Q: What surface does this binder cover on its target, the ATP-dependent Clp protease adapter protein ClpS from Agrococcus?

The target sequence, possibly one domain of the protein, is MTADTAEVPELTATSLGGDWATILWDDPVTLRPYVVRVLMRRFGYTASRADELTAQAEREGRAAVAHGSREEQEMHVAALHADGLVATLEKVPA

The starting design, a 90-residue minibinder, is MDESERDYWEVVREEARRNPKMLEIIKRRLKRQKKMLEKAIKKKPNEGQERWVRVLKSIIKFIDFRLSINEDVARRLEREERRGRRRRRR

A: It covers a patch of helices and loops. Binder helix 1 lies across target L31, P33 and Y34 and forms salt bridges with target R37 and R41. Helix 2 meets the target loop carrying V29 and L31, and helix 3 rests against target G84. All structures and binding effects here are computed, and would need experiments to confirm them.

Q: Each trial is compared with the parent, the best design so far. What does R66V do?

A: Predicted binding is weaker. Binder R66, in helix 3, only grazes target V29, T30, Y34, D83 and G84, yet with valine no reliable pose emerges. Those light contacts may add up, or arginine may support the binder's helix.

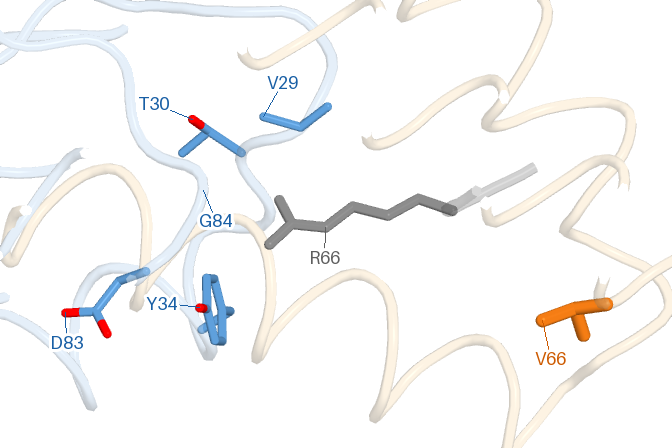
R66V is overlaid on the parent's pose near target V29, Y34 and D83, with the old side chain gray, the new one orange and target residues blue. Throughout, dashed lines are the polar contacts of just the one model drawn; the text goes by what most predictions agree on, which may be fewer bonds.

Q: And S4A, in helix 1?

A: Predicted binding is about the same, so serine stays. Either side chain sits against target D83. Elsewhere, binder E15 gains contact with target L31 and binder F62 with target D83, while binder E14 loses its salt bridge to target R37.

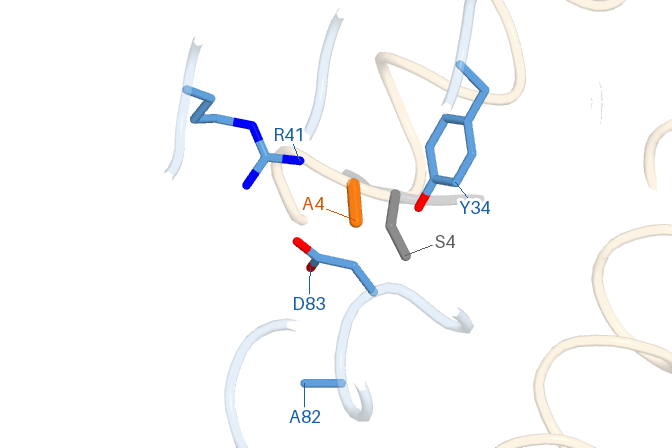
S4A is shown with target Y34, R41, A82 and D83.

Q: What about Y8V+R66K?

A: The pair weakens predicted binding. In the parent, Y8 of helix 1 lies against target L31 and Y34, and binder R66 skims the surface. The variant cannot be placed with confidence. Losing the aromatic ring could matter, but this trial cannot separate the changes.

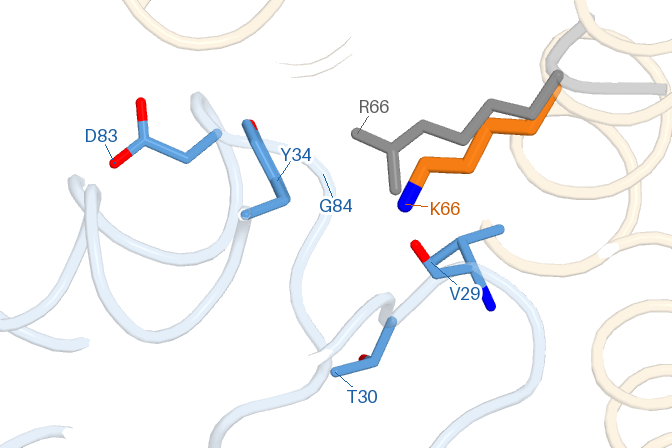
R66K is overlaid on the parent's pose near target V29, Y34 and D83.

Q: How does V55I fare?

A: It leaves predicted binding essentially unchanged and is not kept. Neither valine nor the larger isoleucine makes a lasting target contact from this helix 3 position.

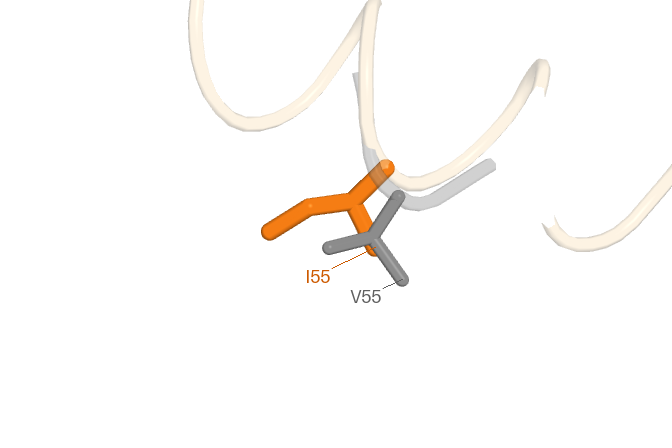
V55I is shown with the parent overlaid on the new pose and no target residue close enough to draw.

Q: What happens with F62S?

A: Predicted binding holds roughly level, and the parent stays. The ring, on helix 3, rests on target G84, which serine hardly reaches. The contacts do not explain why that loss is tolerated.

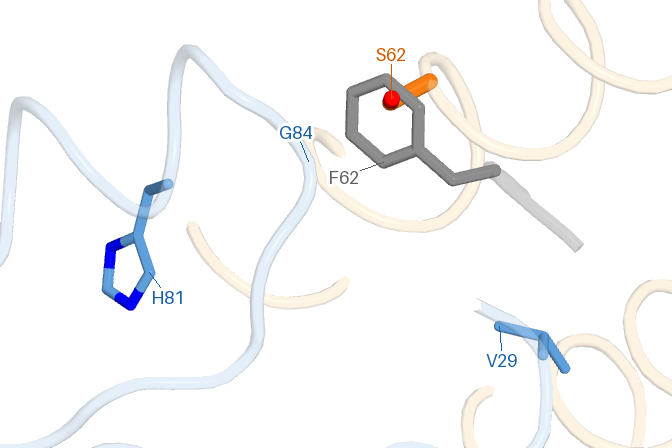
F62S appears beside target V29, H81 and G84.

Q: And L30P, in helix 2?

A: Weaker binding is predicted. Leucine leans on target V29, whereas the proline variant has no dependable pose. Proline lacks the backbone hydrogen-bond donor a helix needs, so it may distort the helix as well as remove a nonpolar contact.

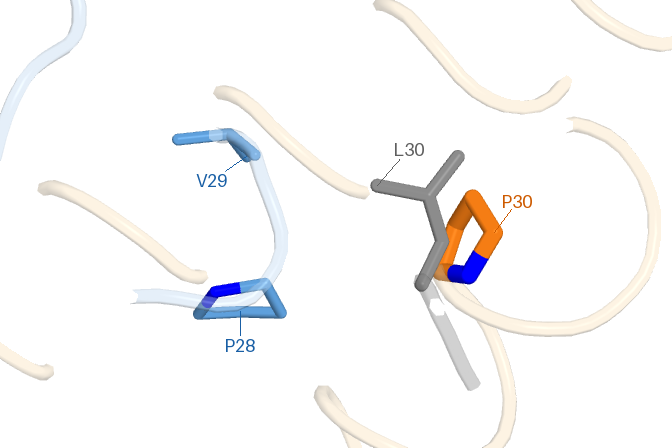
L30P is overlaid on the parent's pose beside target P28 and V29.

Q: What does E14W do?

A: It makes little difference to predicted binding and is dropped. The salt bridge from helix 1's glutamate to target R37 disappears, and tryptophan finds no steady partner. This particular bridge therefore seems dispensable.

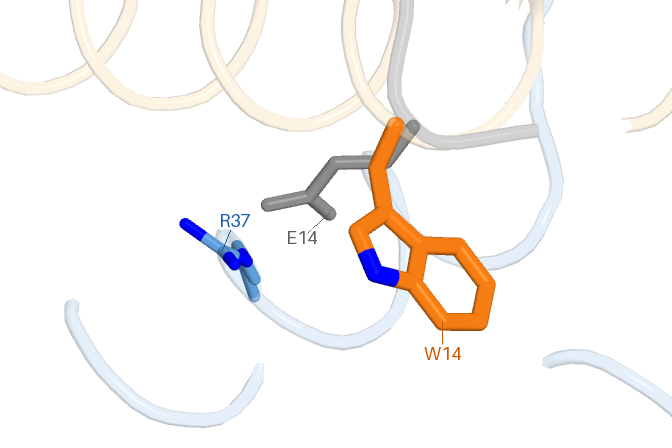
E14W is shown with target R37.

Q: What about E3A?

A: Predicted binding is stronger, and this becomes the parent. Alanine, near the start of helix 1, keeps glutamate's contact with target R41 but gives up the salt bridge. The contacts alone do not explain the gain, though alanine's preference for helices might contribute.

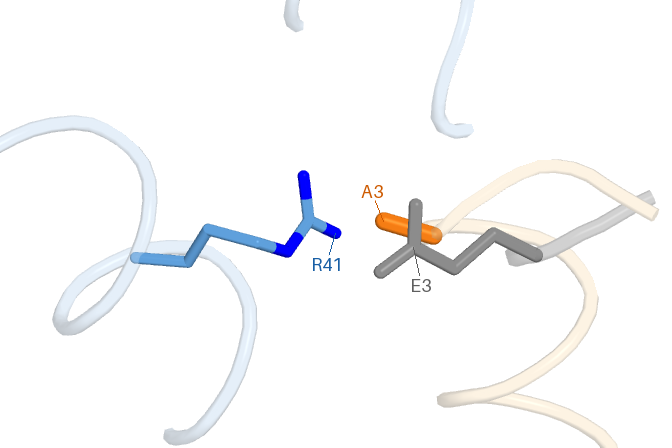
E3A appears beside target R41.

Q: How does R29G fare?

A: It weakens predicted binding and is set aside. In helix 2, arginine brushes target P28 and V29, and glycine brushes only V29. Binder Q33 loses target V29, and binder F62 loses target A82, although binder V55 reaches target H81. Binder S4 shifts its hydrogen bond from target Y34 to R41 while settling against Y34. The interface appears to rearrange.

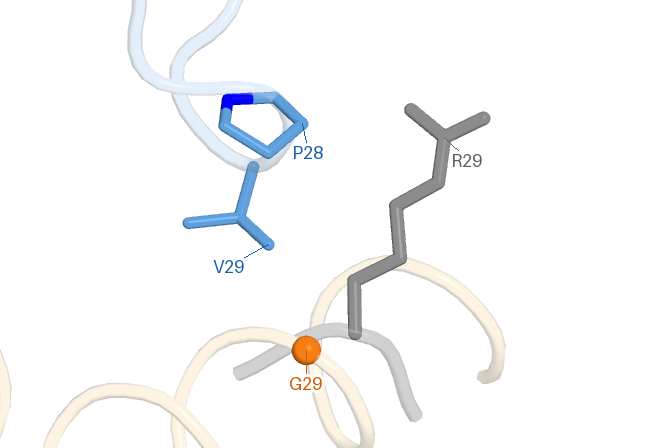
R29G is shown with target P28 and V29.

Q: What happens with I26L, also in helix 2?

A: Predicted binding is far weaker. Isoleucine sits against target L31, but the leucine variant finds no convincing placement. The two are equal in size and differ in branching, so shape may matter in this parent.

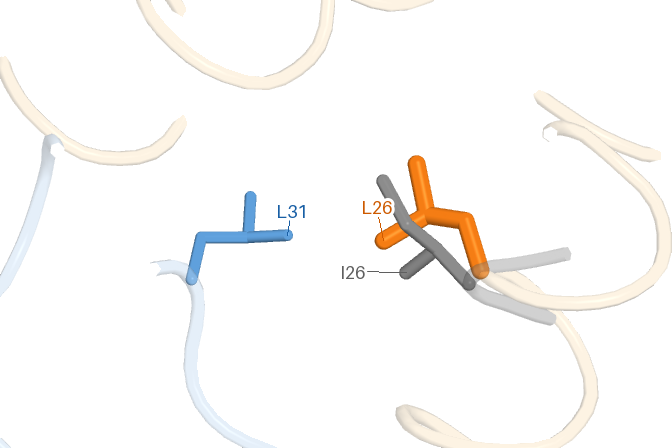
I26L is shown beside target L31.

Q: And R29G+V55A?

A: Together they strengthen predicted binding, and both are carried forward. Glycine again just grazes target V29, while binder A55 sits against target H81, where the parent's valine has no steady contact. Binder S58 also meets target H81, and binder V12 meets target L31. The same hydrogen-bond shift and losses at binder Q33 and F62 recur.

Since R29G alone does worse on the same parent, V55A makes the difference, at least alongside glycine. Alanine may let helix 3 approach more closely than valine or isoleucine allows.

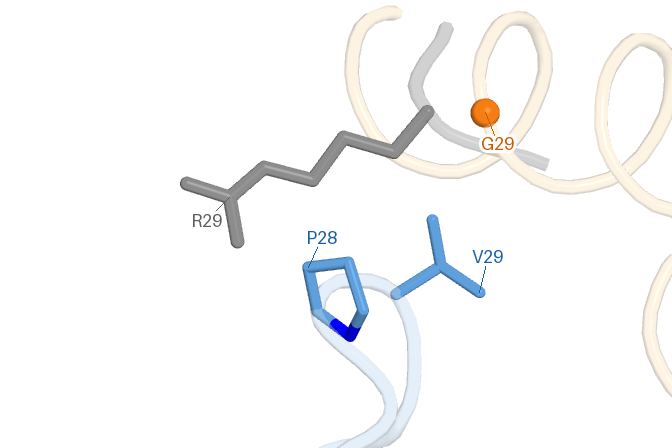
R29G appears beside target P28 and V29.

Q: What does I26L do on this parent?

A: It strengthens predicted binding and is kept. Leucine retains isoleucine's contact with target L31 and adds target V29, covering more of the nonpolar loop. The earlier parent lacks only R29G+V55A, so that pair presumably alters the fit enough to suit leucine.

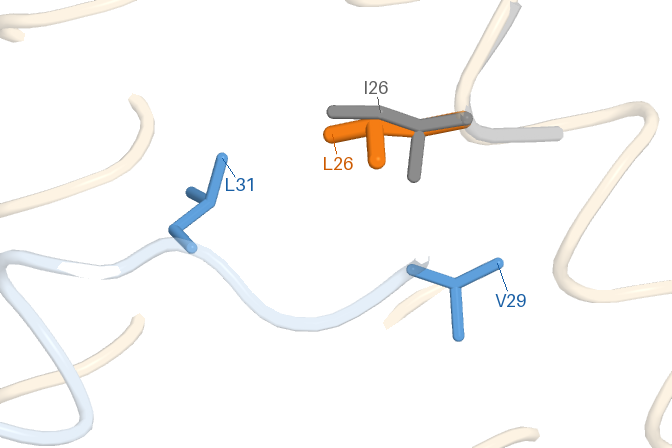
I26L is shown with target V29 and L31.

Q: What about F62L?

A: Much weaker binding is predicted. The ring now lies against target Y34, D83 and G84, and the leucine variant has no trustworthy pose. Serine is tolerated in the starting design, where the ring rests only on target G84, so phenylalanine seems to matter more as its contacts broaden.

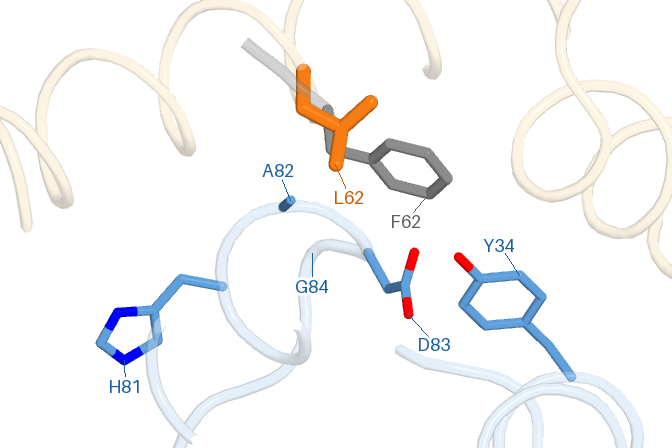
F62L appears with target Y34, H81, A82, D83 and G84.

Q: How does D7Q+M22V fare?

A: Predicted binding weakens sharply. In the parent, D7 of helix 1 touches target Y34 and R37 and forms salt bridges with target R37 and R41, while M22 of helix 2 meets target L31. The variant's position is uncertain. Glutamine removes a complementary charge and valine shortens a nonpolar side chain, so either or both could be responsible.

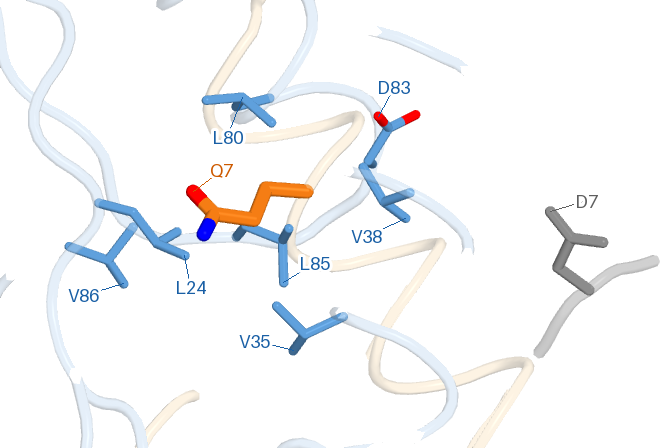
D7Q is overlaid on the parent's pose, with target residues including V35, V38 and D83.

Q: And S4A on this parent?

A: Predicted binding is stronger, and alanine is carried forward. It stays against target D83 while giving up serine's hydrogen bonds to target R41 and D83. Those contacts do not explain the gain, and the level result in the starting design suggests it depends on the intervening changes.

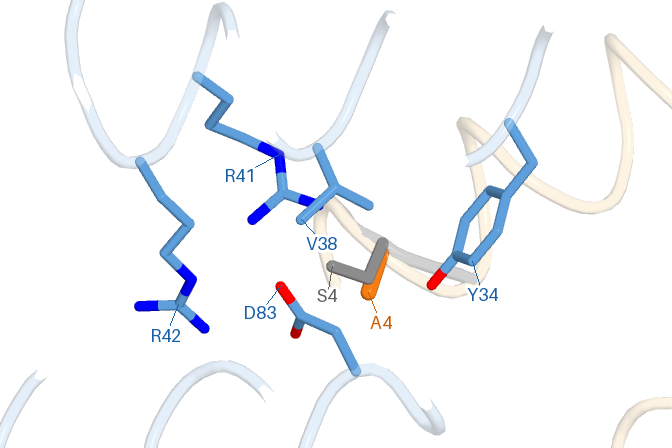
S4A is shown with target Y34, V38, R41, R42 and D83.

Q: What does V11Q do?

A: It makes predicted binding far weaker. Valine, in helix 1, nestles among target L31, P33, Y34 and R37, and no reliable pose survives the change. A longer, polar side chain probably fits poorly in this largely nonpolar spot.

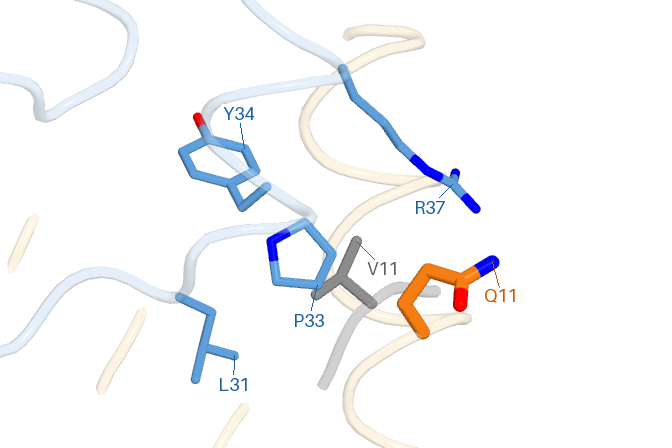
V11Q is overlaid on the parent's pose beside target L31, P33, Y34 and R37.

Q: What about I59L, in helix 3?

A: Stronger binding is predicted, and this becomes the parent. Isoleucine touches target H81 and V86, whereas leucine keeps H81 and trades V86 for target G84 and L85. Branching farther from the backbone may suit this loop better.

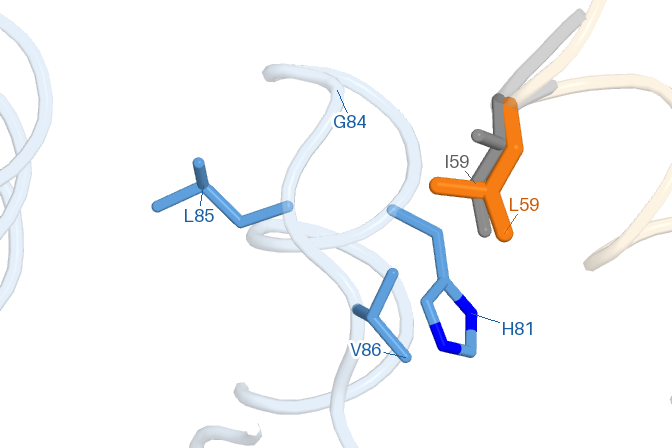
I59L appears with target H81, G84, L85 and V86.

Q: Which design is best overall?

A: The one carrying E3A+S4A+I26L+R29G+V55A+I59L. Its predicted binding is far stronger than the starting design's, and its interface is modelled with confidence.

Its sequence is MDAAERDYWEVVREEARRNPKMLEILKRGLKRQKKMLEKAIKKKPNEGQERWVRALKSLIKFIDFRLSINEDVARRLEREERRGRRRRRR

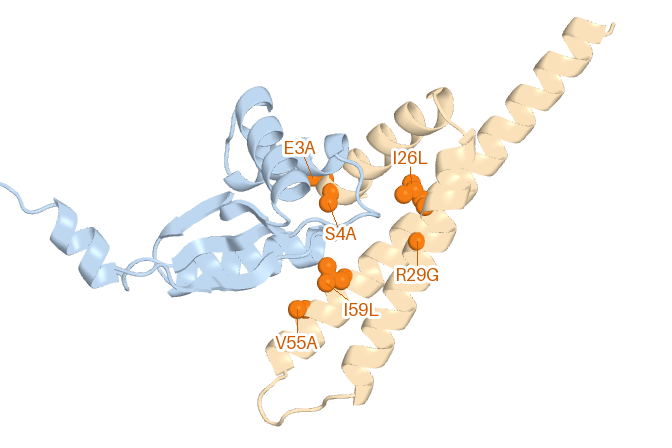
The whole final complex is shown with the target pale blue, the binder pale orange and side chains that differ from the start as orange spheres.

Q: So what does this target want from a binder?

A: The predictions favor nonpolar contacts with complementary charges alongside. On helix 1, that means compact V11 among target L31, P33 and Y34. Acidic D7 facing target R37 and R41 and aromatic Y8 on target Y34 also look worth keeping, though neither is changed alone. Alanine suits binder positions 3 and 4.

On helix 2, leucines at 26 and 30 cover the target's V29 and L31 loop. On helix 3, the predictions favor small A55 against target H81, accompanied by binder G29, with L59 on the target's G84 and L85 loop and the F62 ring across target Y34, D83 and G84.

They disfavor glutamine at binder position 11, proline at 30, leucine at 62, valine at 66 and R29G alone. Because I26L and S4A fare differently on different parents, a change is worth reassessing when the interface shifts.